Side-chain recognition between a minibinder and a sigma-70 factor

The site posed a problem of mixed chemistry: a binder had to cover aromatic and aliphatic side chains on several helices while accommodating nearby carboxylates and amides, which are costly to strip of water unless they find polar partners. The target was a sigma-70 family RNA polymerase sigma factor from the Terrabacteria group, and the binder was a helical miniprotein of 63 residues. All structures and binding outcomes described here came from computation, not experiment.

Target sequence: MRALGRPAGDDDRPLIERVRKGDQDAARTLYERYFDRIYNYVYARLGRAEDAEDLAIDTMTRSLTRLDQFQDQGVAFSSWVYKIAHNATIDHYRRHGKVTLVSLEQATLPQSADPSELAVEQLSNEDLRIALRALTDEQQQVLILRFFQDLTAAQVAGIMGKSVGAVQALQHRALGSLERALQGRAVN

Starting binder: MSKKELLKKMQKEDPDKVVKEAYDDLKKKMKDDPDNREYYFGKMYQLFFALIFFILGKLYIKK

The two are predicted to dock like this:
């Protein structure tokens, strides 16, 4: 009897070994396996589709071309890819900083709608991104992985290199910080 | 389904199941309609916000 249904998914190890031998079909398979998840992660962090696409492409390229730096010591390939994505996002913020998001909001005014409906839409995308950016990089990562990508605490622990208990504690602190940031962003 | 309807459903049913079904539906639509990927990511982002609000309400407003 299958207690939890079918096995969780494909093992990346056979594909990784083929990529190391120069197999471009294996590389394409790994790329396609992870690209949308990485795009979602970076998009949640950056809030701009063009920047997210560029960083997601760069992340996948680096993950596959630097594969000889990936050591299979109980660390999943997904953790390697997410580590590169996380670092690329941090580097992006350091280079392109900060503060121009207010100017972008003024440049893209929505068409008129019911005031209550408009306030909810404005809070859903831009205000959430601004509130998320008020958190530490690790706090942002844990919330996105847990709730935007719907990963279990155990999966997040593997990605972040932490214990499950440490992930749960970080998540609790991140939710508290996010609540305070959202209360400061609430507009009517 | 509106944000209000989603939150109400999460209070009456298993919220983990409700949210998972909504994410799975959007992911499937995005895979079937990749030219509109940003639209589906935007909808997933709104779902993320609704889930966060539900979680914060459950964890912090009870006090």
């Amino acid at each position: 009897m299958r207690a939890l249904g079918r096995p969780a998914g494909d093992d990346d190890r056979p594909l990784i070994e083929r990529v190391r031998k120069g197999d471009q079909d294996a590389a394409r398979t790994l790329y396609e396996r992870y690209f949308d998840r990485i795009y979602n992660y970076v998009y949640a962090r950056l809030g701009r589709a063009e920047d997210a696409e560029d960083l997601a492409i760069d992340t996948m390229t680096r993950s596959l071309t630097r594969l000889d730096q990936f050591q299979d010591q109980g660390v999943a390939f997904s953790s390697w890819v997410y580590k590169i994505a996380h670092n690329a996002t941090i580097d992006h913020y350091r280079r392109h900083g900060k503060v121009t998001l207010v100017s972008l909001e003024q440049a893209t005014l929505p068409q008129s709608a019911d005031p209550s409906e408009l306030a909810v839409e404005q809070l859903s995308n831009e205000d959430l991104r601004i509130a998320l950016r008020a958190l530490t990089d690790e706090q942002q990562q844990v919330l996105i992985l847990r709730f935007f990508q719907d990963l279990t605490a155990a999966q997040v622990a593997g990605i972040m290199g932490k214990s499950v208990g440490a992930v749960q504690a970080l998540q609790h602190r991140a939710l508290g910080s996010l609540e305070r940031a959202l209360q400061g962003r609430a507009v009517n | 389904m509106s944000k209000k309807e989603l939150l109400k459903k999460m209070q009456k049913e298993d919220p983990d199941k409700v949210v998972k079904e909504a994410y799975d539906d959007l992911k499937k639509k995005m895979k079937d309609d990749p030219d509109n990927r940003e639209y589906y990511f935007g909808k997933m982002y709104q779902l993320f916000f609704a889930l966060i609000f539900f979680i914060l309400g459950k964890l912090y407003i009870k006090k």

In the starting model, the binder's third helix supplied most of the contacts, reaching from target Asp36 across Phe147 and Phe148 to Glu179. From the second helix, binder Tyr23 hydrogen-bonded to the backbone of target Phe147. Each candidate was made from, and compared with, the best design so far, called the parent. All substitutions were in the binder.

(1) Tyr60Ser, near the end of the third helix, left computed binding essentially unchanged. The tyrosine had only grazed target Glu179, whereas the serine formed a hydrogen bond to it. Such a bond at the edge of an interface competes with water, which may explain its small value. The parent was retained.

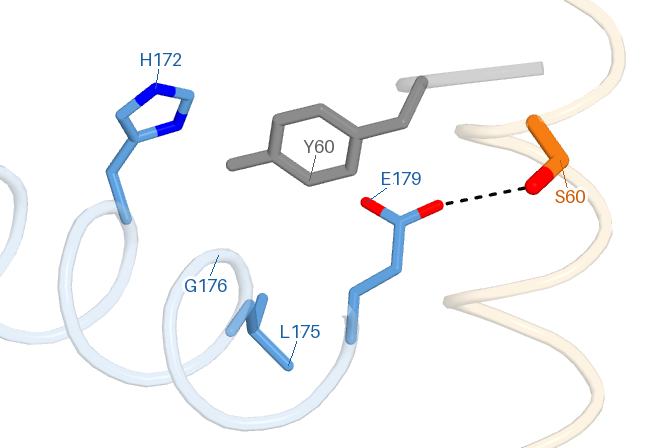
Tyr60Ser near target Leu175, Gly176 and Glu179, with the old side chain in gray, the new one in orange and target residues in blue. These views use one predicted model apiece and draw its polar contacts as dashes; some don't hold up in repeat predictions, and the text doesn't count them.

(2) With Tyr45Trp, Phe48Ile and Phe49Leu together, computed binding went down. In the parent, these residues in the middle of the third helix covered a largely hydrophobic surface: Tyr45 lay against target Tyr43, Ala44 and Phe148, Phe48 against Leu132, Phe147 and Phe148, and Phe49 against Leu128. The candidate could not be placed reliably on the target and was discarded. Hydrophobic character alone was apparently insufficient, although no single substitution could be blamed.

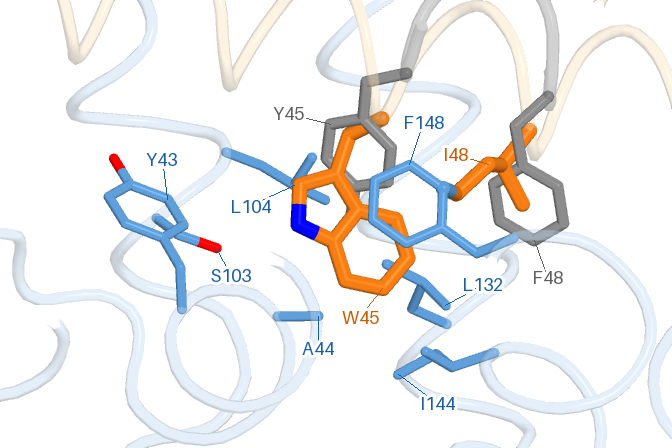
Tyr45Trp and Phe48Ile among target Tyr43, Ala44, Leu132 and Phe148.

(3) The candidate bearing Tyr45Ser, Ile52Trp and Leu56Gln was predicted to bind worse. It lost the ring at position 45, gained bulk where Ile52 had met target Phe147, and carried an amide where Leu56 had rested on target Glu179. Any of these could have disturbed the fit of the third helix, but no dependable complex emerged to distinguish them.

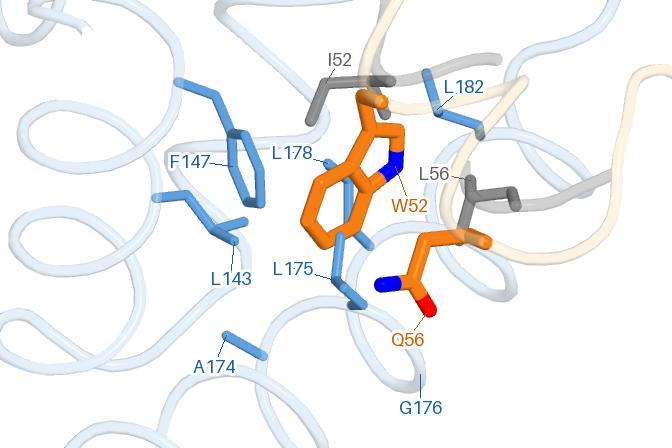
Ile52Trp and Leu56Gln near target Phe147, Leu175 and Leu178, with the candidate superposed on the parent's pose.

(4) Tyr45Ile alone made the modelled interface deteriorate. Besides its packing, the tyrosine had formed a hydrogen bond to the backbone of target Ala44. Isoleucine has neither the reach, the flat face nor the hydroxyl, so it plausibly failed to span target Tyr43 and Phe148, though its own placement was uncertain. The tyrosine stayed.

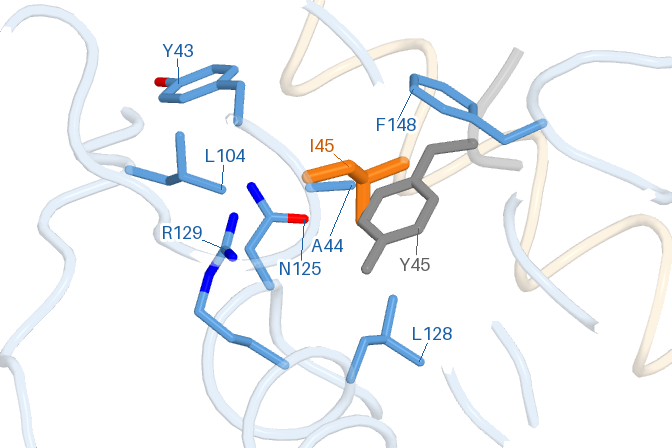
Tyr45Ile with target Tyr43, Ala44, Leu128 and Phe148.

(5) Computed binding also went down with Leu56Tyr. The leucine, late in the third helix, had packed against target Glu179. A longer, rigid phenol may have been hard to accommodate beside that target helix, but the candidate gave no trustworthy geometry in which to check this, and it was set aside.

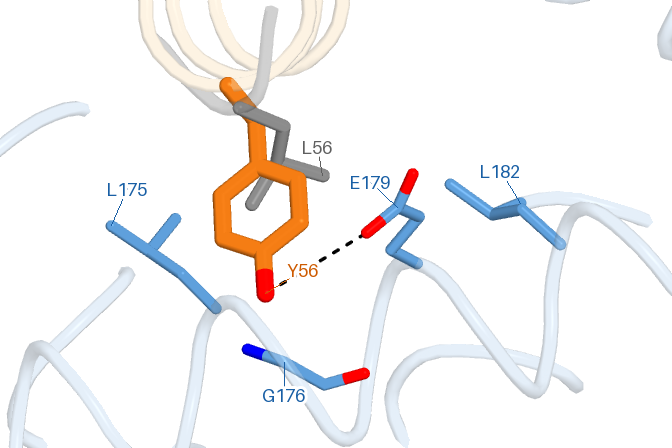
Leu56Tyr beside target Leu175, Glu179 and Leu182.

(6) The pair Arg37Phe and Met44Ile, both in the third helix, was predicted to bind worse. Arg37 had formed a salt bridge with target Asp36, while Met44 had only brushed target Asn40 and Phe148. Phenylalanine cannot pair with a carboxylate, making the lost charge a reasonable suspect. The binding mode was unresolved, however, and the branched isoleucine could also have contributed.

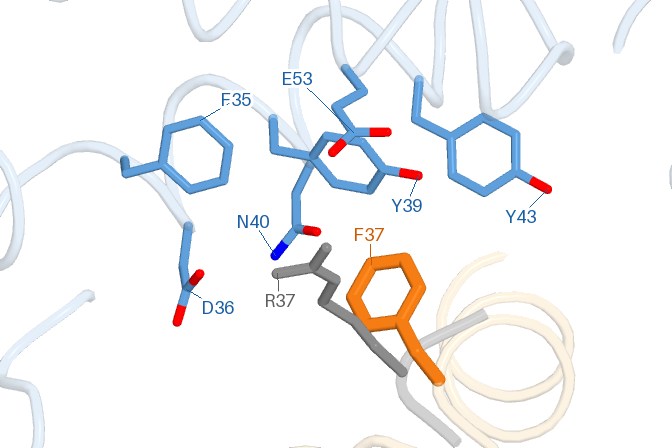
Arg37Phe near target Phe35, Asp36 and Tyr39.

(7) Gln46Ser made no appreciable difference to computed binding. This third-helix glutamine had made glancing contact with target Asn125, and the serine touched Asn125 and Glu121 just as lightly. The hydrogen bond from binder Tyr45 to target Ala44 disappeared without evident cost, suggesting that the tyrosine's value lay more in its ring than in that bond. The serine was not adopted.

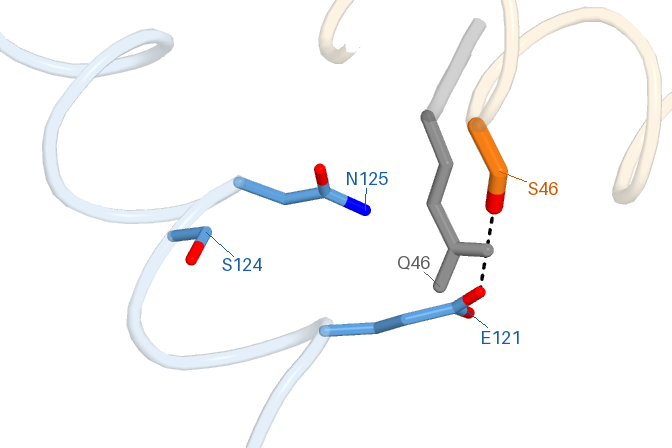
Gln46Ser facing target Glu121, Ser124 and Asn125.

(8) The Tyr60Met candidate was predicted to bind about as well as the parent. Methionine settled against target Glu179, which the tyrosine had scarcely reached. Thus neither packing on this glutamate nor the earlier neutral hydrogen bond to it brought a clear benefit, and the parent stood.

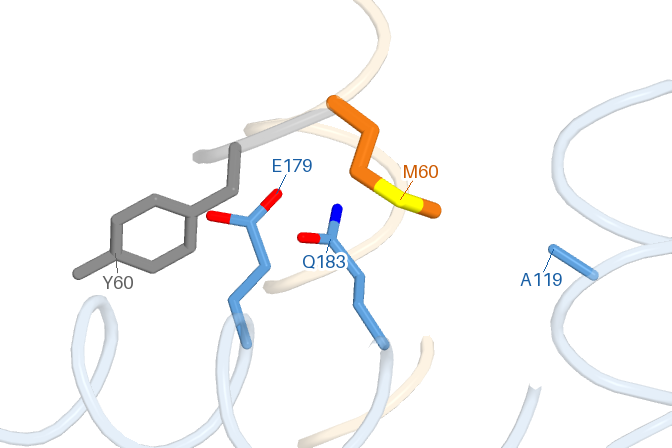
Tyr60Met near target Ala119, Glu179 and Gln183, with the parent superposed on the candidate's pose.

(9) When Phe48Glu was combined with Phe49Tyr, the modelled interface deteriorated. The first substitution put a carboxylate where a ring had lain among target Leu132, Phe147 and Phe148, and the second added a hydroxyl to the ring that had met Leu128. The cost of burying polar groups, especially the charge, was a likely cause, although the new contacts could not be established.

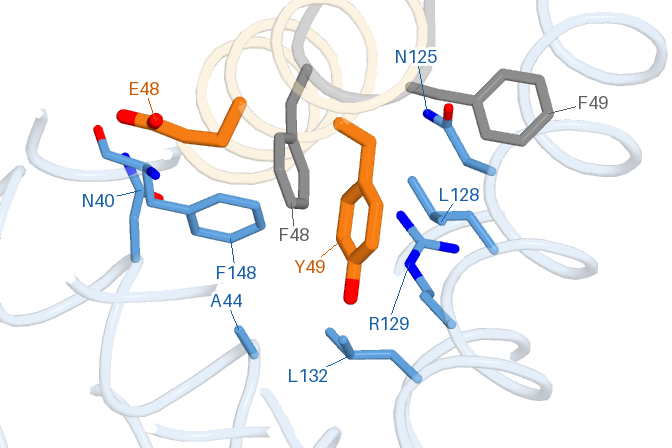
Phe48Glu and Phe49Tyr with target Leu128, Arg129, Leu132 and Phe148.

(10) Phe48Leu by itself sent computed binding down, leaving no well-defined complex. Leucine preserved the nonpolar character of the position but offered less surface and no aromatic ring to target Phe147 and Phe148. The size and shape of phenylalanine therefore seemed to matter, consistent with the losses in the candidates that had carried isoleucine or glutamate here.

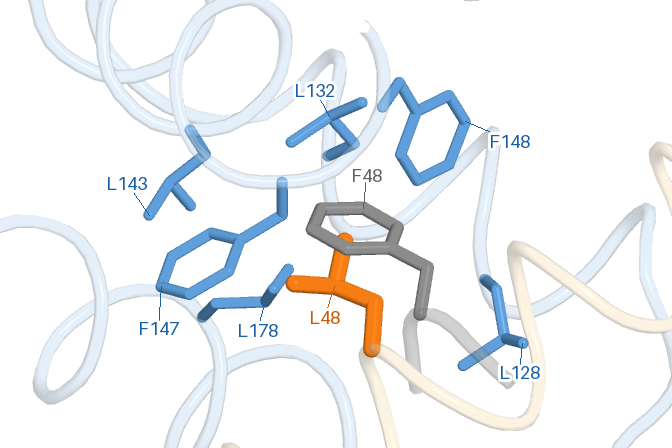
Phe48Leu among target Leu128, Leu132, Leu143, Phe147 and Phe148.

(11) Lys27Met, in the second helix, was predicted to bind worse. The lysine had made only marginal contact with target Gln149, and the candidate had no reliable orientation on the target. The substitution removed a positive charge, but the contacts did not explain the loss. The starting design remained the parent.

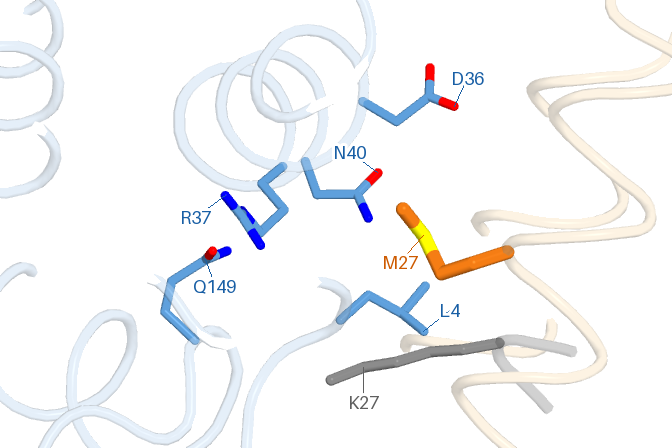
Lys27Met near target Asp36, Asn40 and Gln149.

(12) With Met30Gln, also in the second helix, computed binding went up by a large margin. The methionine had no persistent partner on the target, whereas the glutamine lay against Asp36 and hydrogen-bonded to Asn40. Its amide, on a side chain of similar length, can both donate and accept hydrogen bonds, which probably suited this polar patch. Nearby, binder Arg37 gained packing against target Phe35 and Tyr39, and binder Glu38 gained a hydrogen bond to target Tyr43. Binder Phe41 lost its contact with Tyr39, and Tyr45 its bond to the Ala44 backbone. This candidate became the parent.

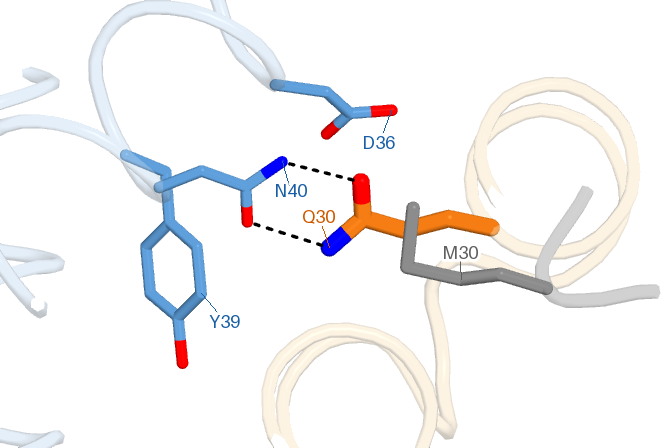
Met30Gln beside target Asp36, Tyr39 and Asn40.

(13) The modelled interface improved with Ala50Val. Neither residue at this third-helix position made steady contact with the target, so the effect was presumably indirect, perhaps through the packing of the binder's own helices around the larger side chain. New hydrogen bonds appeared elsewhere, from binder Lys3 to target Asn125 and from binder Tyr45 to the backbone of target Arg129. The valine was carried forward.

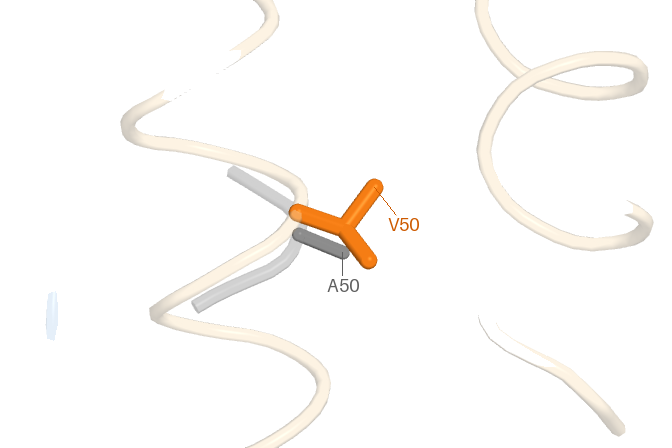
Ala50Val, with no target residue near enough to be drawn.

(14) Phe49Ile and Tyr60Arg together were predicted to bind better. In the parent, Phe49 lay against target Ser124 and Leu128, whereas isoleucine met Leu123 and Leu128, an aliphatic match. Tyr60 had by then come to rest on target Glu179 and bond to the Gly176 backbone; arginine replaced these contacts with a salt bridge to Glu179, supplying a charge that serine and methionine had lacked. At the binder's amino terminus, Ser2 bonded to target Glu121, and Lys3 packed against Val120 and bonded to its backbone. Both hydrogen bonds gained in the preceding candidate were lost, as was the contact of binder Ile52 with target Phe147. The two substitutions were kept, though their contributions could not be separated.

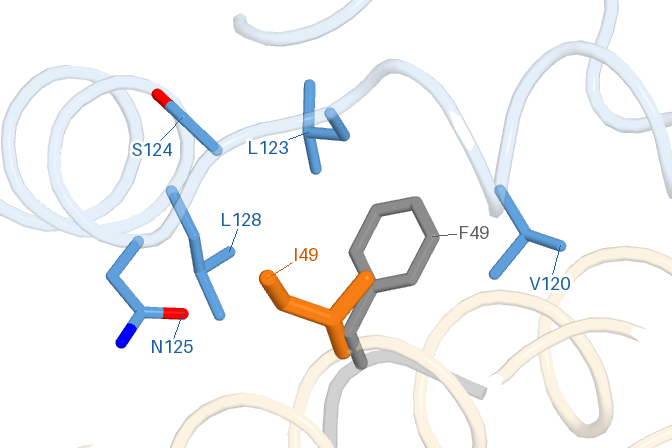
Phe49Ile near target Leu123, Ser124 and Leu128.

(15) Computed binding went up with Leu51Tyr, Ile55Gln and Leu59Met, on successive turns of the third helix. Tyr51 kept the leucine's contact with target Phe147, now ring against ring. Gln55 lay against target Phe147 and Leu175 as the isoleucine had, and the longer Met59 retained Leu175 while also reaching His172. Elsewhere, binder Lys8, Gln46 and Phe48 gained packing against target Glu117, Asn125 and Leu143, respectively. Broader coverage probably accounted for the gain, which belonged to the three substitutions as a set, and all were kept.

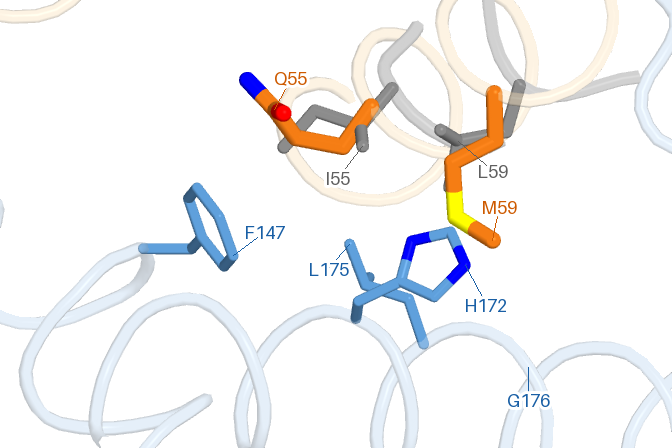
Ile55Gln and Leu59Met with target Phe147, His172 and Leu175.

This last candidate was the best overall, and it was predicted to bind far better than the starting design, with a confidently modelled interface. It carried Met30Gln, Phe49Ile, Ala50Val, Leu51Tyr, Ile55Gln, Leu59Met and Tyr60Arg.

Final binder: MSKKELLKKMQKEDPDKVVKEAYDDLKKKQKDDPDNREYYFGKMYQLFIVYIFFQLGKMRIKK

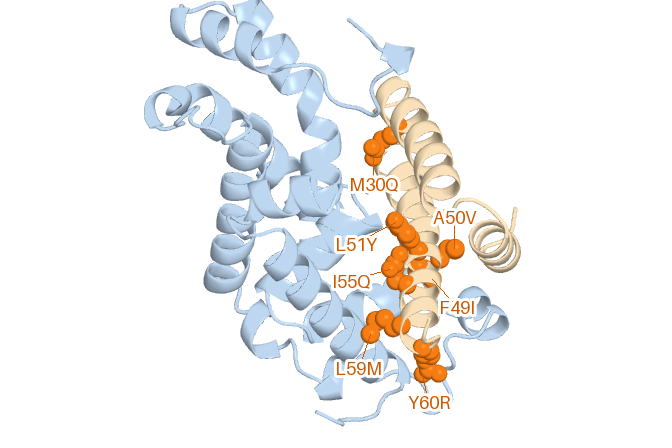
The final complex, with the target in pale blue, the binder in pale orange and the side chains that differ from the start as orange spheres.

For this target, the predictions favored an aromatic centre on the binder: Phe48 in the hydrophobic cluster around target Leu128, Leu132, Phe147 and Phe148, and Tyr45 between target Ala44, Leu128 and Phe148. Around it they favored, as parts of combined substitutions, aliphatic Ile49 against the target's leucines and a row of Tyr51, Gln55 and Met59 along target Phe147, Leu175 and His172. Val50 was preferred despite having no steady target contact.

At the flanks, the predictions favored matched polar groups: above all an amide at binder position 30 for target Asn40 and, on less direct evidence, arginines at 37 and 60 for target Asp36 and Glu179. They disfavored trading either central ring for a smaller aliphatic side chain, placing tyrosine at 56 or exchanging Lys27 for methionine, and they probably disfavored a charge within the hydrophobic cluster as well.